The target is a MarR family transcriptional regulator from an unclassified Erythrobacter.

Target sequence: MLSRFANRFANRSCFQEKSADKMAVMMSAIHLREMSGQSTTLRQLHQISEMPQPEALNVIDRLQKAGIVEITTNLGDAFESQITLNDATRRRLDRASMREAA

Starting minibinder: SEEEELERLARLARGIGIRRLFERFRREHGPELERAIEAAIAAAEEEEEEEDEDELLLPILIVADPFFIRFLRREAAEEAQ

Folding the sequences together gives this model.
């Protein structure tokens, strides 16, 4: 039967609808700031994404592990560490946005 | 201008809230988004023998982000009228 594979896909769908929404919101919040020429720090994540800080840190850690964002460590104050979209990710987003706007 | 549009996006996000705006987006455009995400997942799966959750985030988010930002641009333009 397909139940084992269906469980795998069902878990991914559920993840996408609930947990992935948080990832999308965080990524878009960072992207919008970059579009405006603004930098983003770890301290700011909870505000720009409207998530509690522990949740925002968990989300950003997952985005980093997936290669979507980069974290540049601030040795003096970890919360001043800078968050940027990966270059390849930013290029793909810019191209996708231009294509959709046209 | 693009600068004016970006300012309107920022005001929209501060006022209504980006989480609330995403919920509107999901409600209004969910089926279209889900179809695009399914296509992105299928394309990613043909490249992998084993999958984990985090490896699929990039293809999913590359699709979702432009859809959401386009939605935000439209919402901001409508409020300016």
């Amino acid at each position: 039967m397909l139940s084992r594979f269906a469980n795998r896909f069902a878990n991914r769908s559920c993840f996408q609808e609930k947990s992935a929404d948080k990832m999308a919101v965080m990524m878009s919040a960072i992207h919008l700031r970059e579009m405006s020429g603004q930098s983003t720090t770890l301290r700011q994540l909870h505000q720009i994404s409207e998530m509690p800080q522990p949740e925002a840190l968990n989300v950003i850690d997952r985005l980093q592990k997936a290669g979507i964002v980069e974290i540049t460590t601030n040795l003096g104050d970890a919360f001043e560490s800078q968050i940027t979209l990966n270059d390849a990710t930013r290029r793909r987003l810019d191209r996708a946005s231009m294509r959709e706007a046209a | 201008s693009e600068e004016e549009e970006l300012e309107r996006l920022a005001r929209l996000a501060r006022g209504i809230g980006i989480r609330r705006l995403f919920e509107r987006f999901r409600r209004e455009h969910g089926p279209e988004l889900e179809r695009a995400i399914e296509a992105a997942i299928a394309a990613a799966e043909e490249e992998e023998e084993e999958e984990d959750e985090d490896e699929l985030l990039l293809p999913i988010l590359i699709v979702a982000d432009p859809f959401f930002i386009r939605f935000l641009r439209r919402e901001a333009a409508e409020e300016a009228q």

Every structure and outcome here was computed rather than measured, so anything said about binding is a prediction.

## Round 1: P66→A

P66, in the binder's third helix, rested against target L93 and A96. Replacing it gave a predicted gain, and this design became the current lead. Alanine kept only the A96 contact, so extra packing at this site doesn't explain the result. More likely it suited the helix better, since proline lacks the backbone NH that helical hydrogen bonding needs.

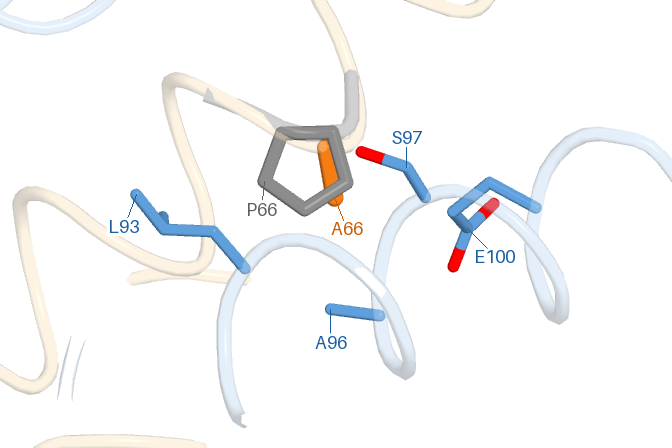
P66→A beside target L93, A96, S97 and E100, with the old side chain gray, the new one orange and the target blue. Throughout, dashed lines are the polar contacts of just the one model drawn; some don't hold up in repeat predictions, and the text doesn't count them.

## Round 2: D54→N

In the current lead, D54 in helix 3 had no lasting contact with the target. The prediction hardly moved, and the mutation was dropped. Asparagine found no partner either, suggesting that the charge here mattered little.

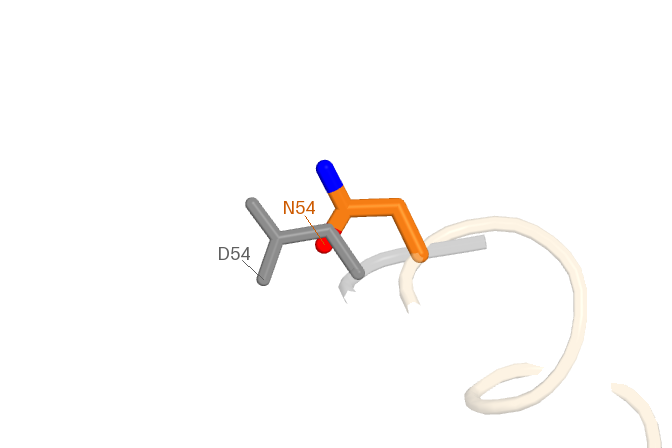
D54→N, with no target residue near enough to draw.

## Round 3: I62→V, F68→L, L72→E

All three sit in helix 3, where I62 touched target R92 and L93, F68 touched S28, and L72 touched L32. The result was a large predicted loss. Valine reached only L93, leucine just grazed S28, and glutamate lost hold of L32. Shrinking two hydrophobic side chains and putting a charge near a target leucine plausibly weakened the packing, but the blame can't be divided.

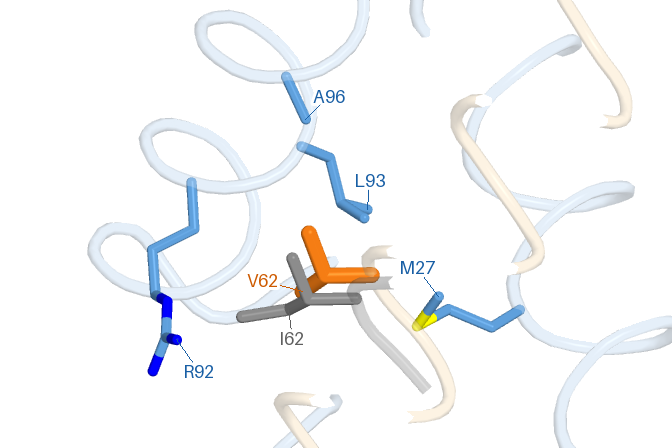
I62→V with target M27, R92, L93 and A96.

## Round 4: I41→V

I41, in helix 2, leaned on target R12. Shortening it left predicted binding about level, so isoleucine stayed. Valine made no steady contact, which suggests that the original one contributed little.

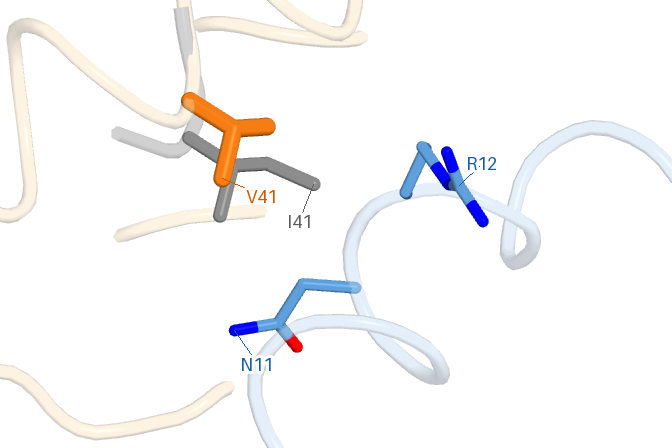
I41→V near target N11 and R12.

## Round 5: L58→I

L58, in helix 3, lay against target I68 and R92. The swap was neutral in the prediction and wasn't kept. Isoleucine met the same residues, so this spot apparently accepted either branching pattern.

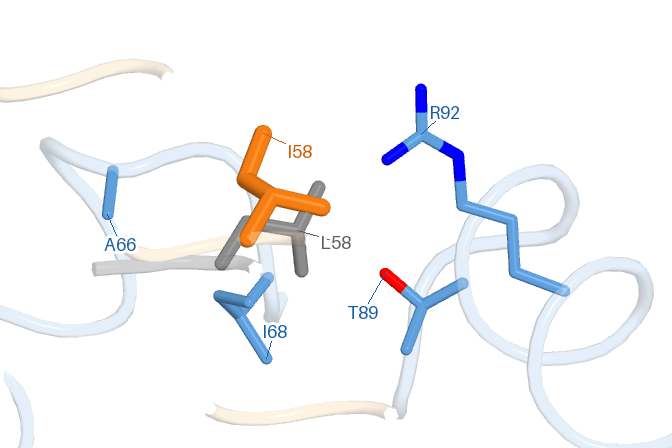
L58→I among target A66, I68, T89 and R92.

## Round 6: L6→I, R19→Q, F67→Y

L6 in helix 1 touched target M35, and F67 in helix 3 touched target E100. R19 in helix 2 lay against target V25 and E50, hydrogen bonding with the latter. Together the mutations produced a predicted gain, and all three entered the current lead.

I6 reached target S36 as well as M35, while Y67 stayed against E100. Q19 gave up V25 but kept a backbone hydrogen bond to E50 and donated one to the backbone of target S49. Elsewhere, binder L9 met target L32, and binder I18 met V25. A closer fit in these areas may have helped, though no single mutation can take the credit.

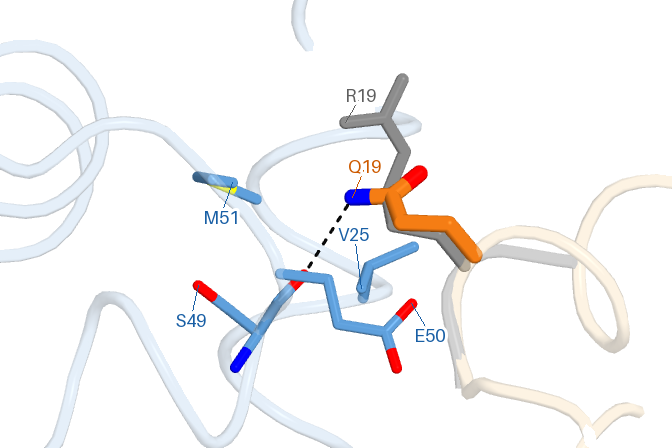
R19→Q beside target V25, S49, E50 and M51.

## Round 7: I62→V, D65→H, I69→M

In helix 3, I62 touched target R92 and L93, and I69 touched H31. Between them, D65 hydrogen bonded to target S28 and H31 while nestling against M27 and L93. This set brought a predicted loss and was discarded.

Histidine preserved the hydrogen bonds, but valine lost R92, methionine moved from H31 to M35, and binder L72 slipped off target L32. The bulkier, mostly uncharged histidine may have fitted less well than aspartate, though the other mutations could equally be responsible.

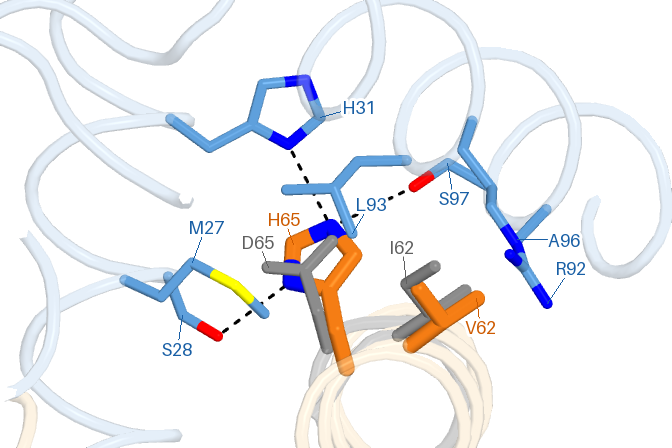
D65→H and I62→V with target M27, S28, H31, R92 and L93.

## Round 8: L9→I

L9, in helix 1, sat against target L32. There was no clear predicted change, and the current lead stood. Isoleucine held the same contact, as might be expected of an equally large, greasy side chain.

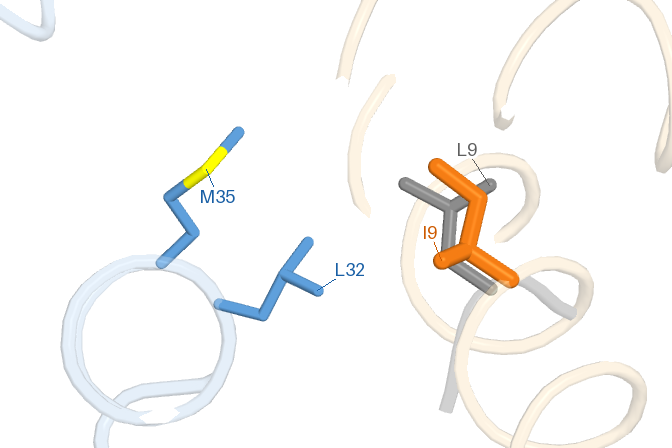
L9→I next to target L32 and M35.

## Round 9: A10→Q, I62→V, A64→T

A10 in helix 1 only brushed target S36, and A64 in helix 3 only brushed A24. I62 touched target R92 and L93. The combination was a predicted tie and was set aside.

Glutamine hydrogen bonded to the backbone of target L32, threonine remained marginal, and valine kept both partners this time. Valine at 62 could evidently be tolerated, which makes it a weaker suspect for the earlier losses.

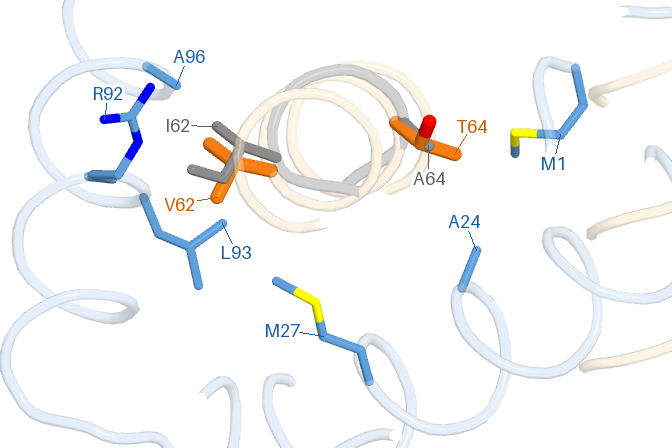
I62→V and A64→T with target A24, M27, R92, L93 and A96.

## Round 10: L9→N

This round returned to binder L9 and its contact with target L32. A large predicted loss followed, so leucine stayed. Asparagine made no steady contact, and binder I6 also came away from target M35 and S36. A polar amide is a poor partner for leucine and a weaker helix former, so it probably loosened this stretch of helix 1 from the hydrophobic patch.

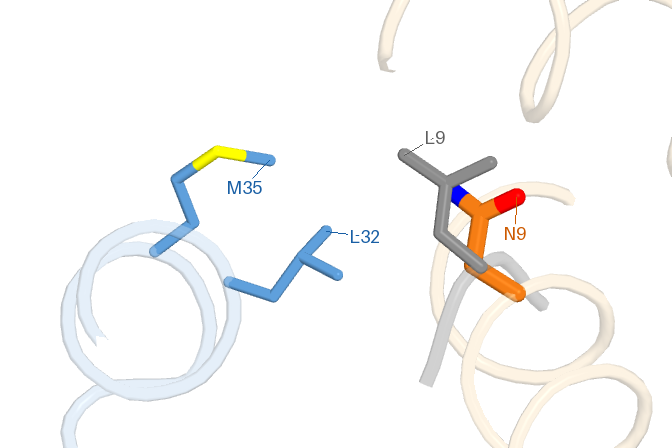
L9→N next to target L32 and M35.

## Round 11: E34→D

E34, in helix 2, sat close to target E17, another negative charge. Predicted binding was essentially unchanged, and the mutation wasn't adopted. The shorter aspartate withdrew, and binder R26 formed a salt bridge with E17. That looks favorable, so the contacts don't explain the flat result.

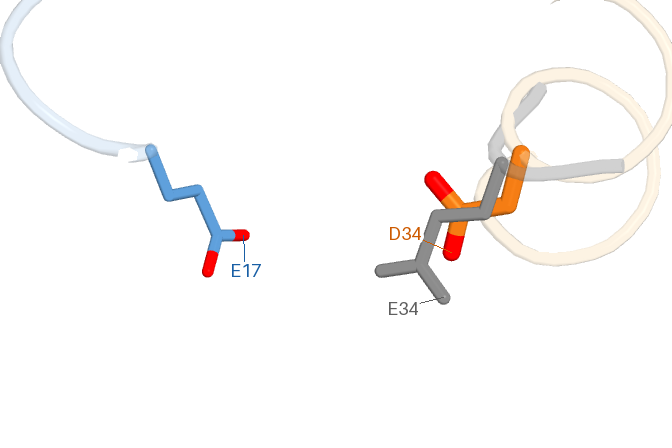
E34→D near target E17.

## Round 12: I6→A, E51→L, L57→F

I6 touched target M35 and S36, E51 sat in a binder loop without a partner, and L57 in helix 3 touched target M23 and I68. The trio yielded neither a predicted gain nor a loss and was left behind.

Alanine still met M35 and made a backbone hydrogen bond to S36, while L51 stayed unengaged. Phenylalanine kept M23, and binder L61 picked up I68. Such reshuffling may have absorbed the changes in size.

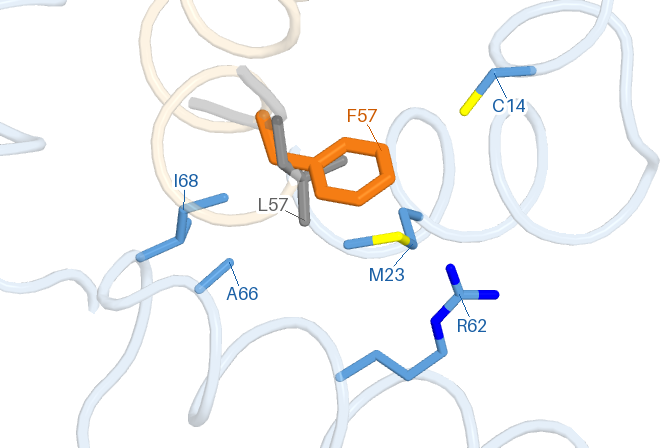
L57→F among target C14, M23, R62, A66 and I68.

## Round 13: A10→Q

A10, which just skimmed target S36, was now mutated alone. The prediction again came out level, and alanine remained. Glutamine hydrogen bonded to target S36, Q38 and the backbone of L32. Exposed hydrogen bonds often just replace bonds to water, which may be why these earned nothing.

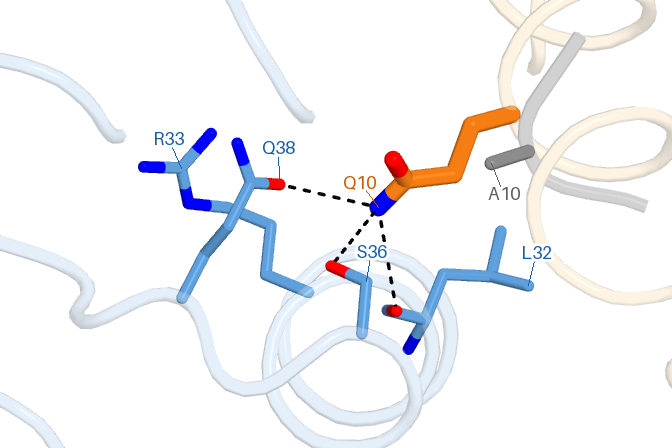
A10→Q with target L32, R33, S36 and Q38.

## Round 14: A13→I

A13, in helix 1, made only glancing contact with target E50. Enlarging it made no real predicted difference, and it wasn't carried forward. Isoleucine reached target L32 while binder L9 lost it, so one hydrophobic contact seems to have replaced another.

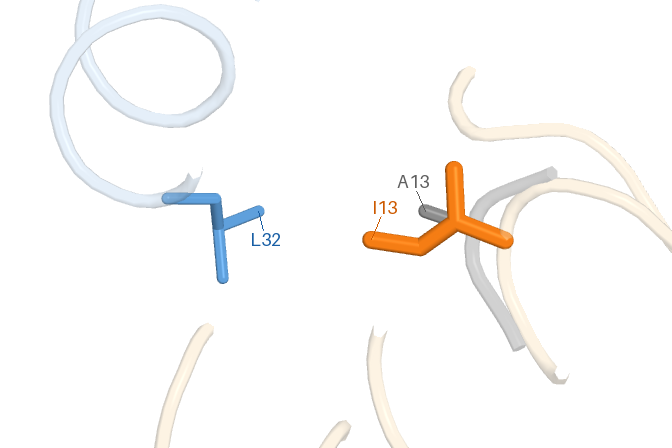
A13→I beside target L32.

## Round 15: I41→F, Y67→R, F68→L

In the current lead, I41 touched target F9, Y67 touched E100, and F68 touched S28. These mutations led to a predicted loss and were rejected.

F41 stayed on target F9, and R67 added a salt bridge to E100, but L68 scarcely reached S28. Binder L9 also lost target L32. F68→L appeared in round 3 too, with the same retreat, making the aromatic ring's removal a reasonable suspect, although it was never tested alone.

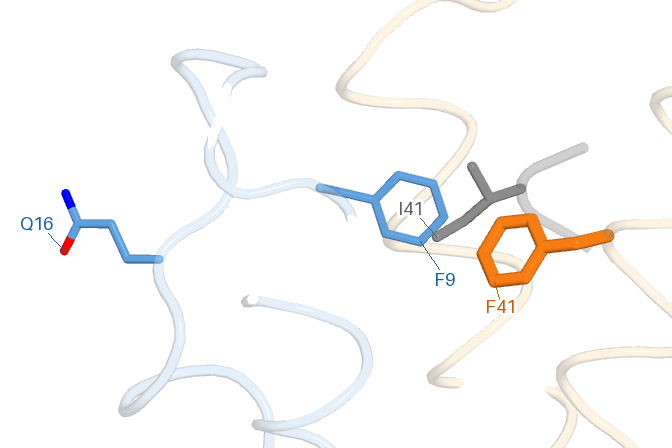
I41→F with target F9 and Q16.

## Round 16: I41→R, E45→L, E51→D

In helix 2, I41 touched target F9 and E45 formed a salt bridge with target R8. Loop residue E51 had no partner. The predicted outcome was a draw, leaving the current lead in place.

Arginine lost target F9, leucine took it over at the cost of the salt bridge, and aspartate came just within reach of target R12. This region appeared to accept several arrangements, though opposing effects could have cancelled.

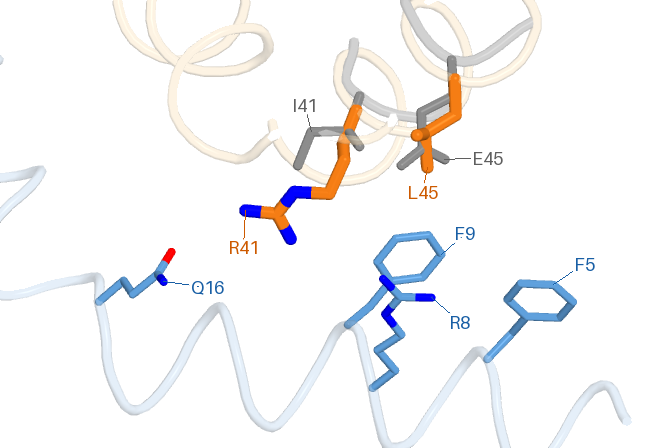
I41→R and E45→L with target F5, R8, F9 and Q16.

## Round 17: L56→K

L56, in helix 3, was only loosely near target R8. Lysine had little predicted effect and wasn't retained. It made no steady contact, and probably kept its charge in solvent, clear of the arginine.

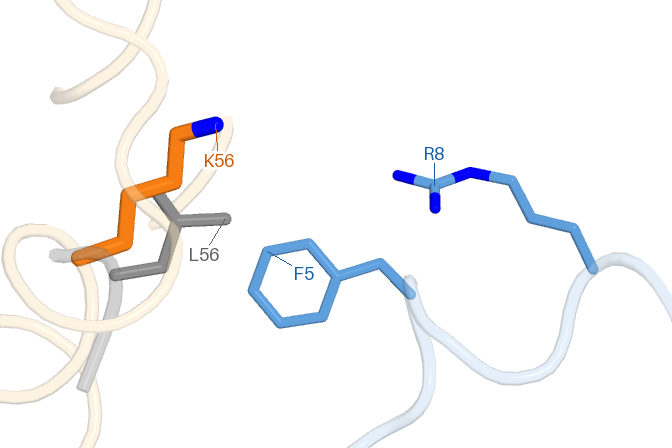
L56→K near target F5 and R8.

## Round 18: L9→V

Binder L9, lying against target L32, was swapped for a smaller side chain. Predicted binding held steady, and leucine was kept. Valine still reached L32. Alongside the isoleucine and asparagine results, this suggests that hydrophobicity mattered more here than exact shape.

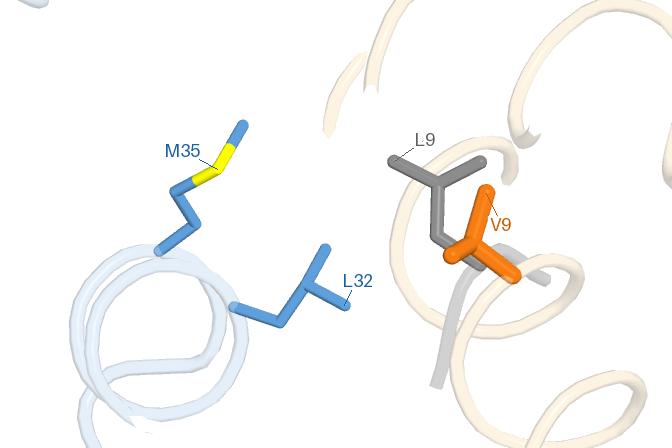
L9→V next to target L32 and M35.

## Round 19: I6→L

This mutation restored the starting residue in place of I6, which touched target M35 and S36. It finished about even in the prediction, so isoleucine stayed. Leucine kept only M35, the binder shifted, and both binder L9 and L72 lost target L32. The contacts don't explain why that cost so little, but the result hints that L6→I wasn't essential in round 6.

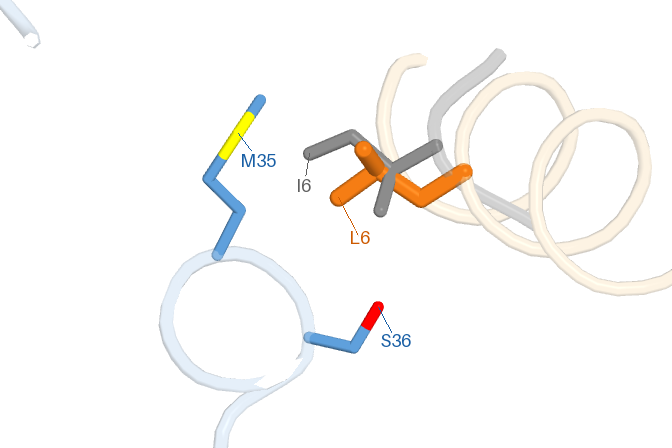
I6→L beside target M35 and S36.

## What the target wants

The best design came from round 6, carrying L6→I, R19→Q, P66→A and F67→Y. It was a predicted gain over the start, with a confidently modelled interface.

Final sequence: SEEEEIERLARLARGIGIQRLFERFRREHGPELERAIEAAIAAAEEEEEEEDEDELLLPILIVADAYFIRFLRREAAEEAQ

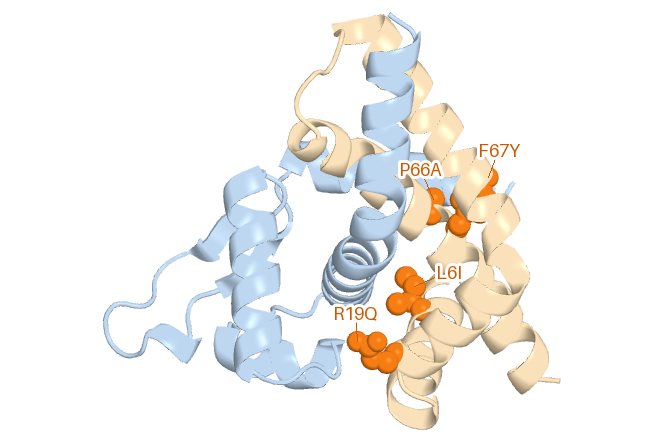
The final complex, with the target pale blue, the binder pale orange and side chains that differ from the start as orange spheres.

The predictions favor hydrophobic cover for target L32 and M35, supplied by binder positions 6, 9 and 72. Position 9 gave the clearest evidence, accepting leucine, isoleucine or valine but not asparagine.

Along helix 3, they favor alanine over proline at 66. The model places binder L57, L58, L61 and I62 over the patch formed by target M23, M27, I68 and L93. It also has binder D65 hydrogen bonding to target S28 and H31, flanked by F68 and I69, and binder R70 pairing with target E100. In helix 2, binder I18 and F22 cover target V25, Q19 bonds to the S49–E50 backbone, and R26 pairs with target D21. Several of these binder residues were never mutated, so their importance is inferred from contacts alone.

Beyond proline at 66 and asparagine at 9, the predictions argue for caution with leucine at 68, glutamate at 72, and histidine at 65 paired with methionine at 69, all seen only in combinations. Changes at binder positions 10, 13, 34, 54 and 56 brought no predicted gain, even when they added hydrogen bonds or relieved a charge clash.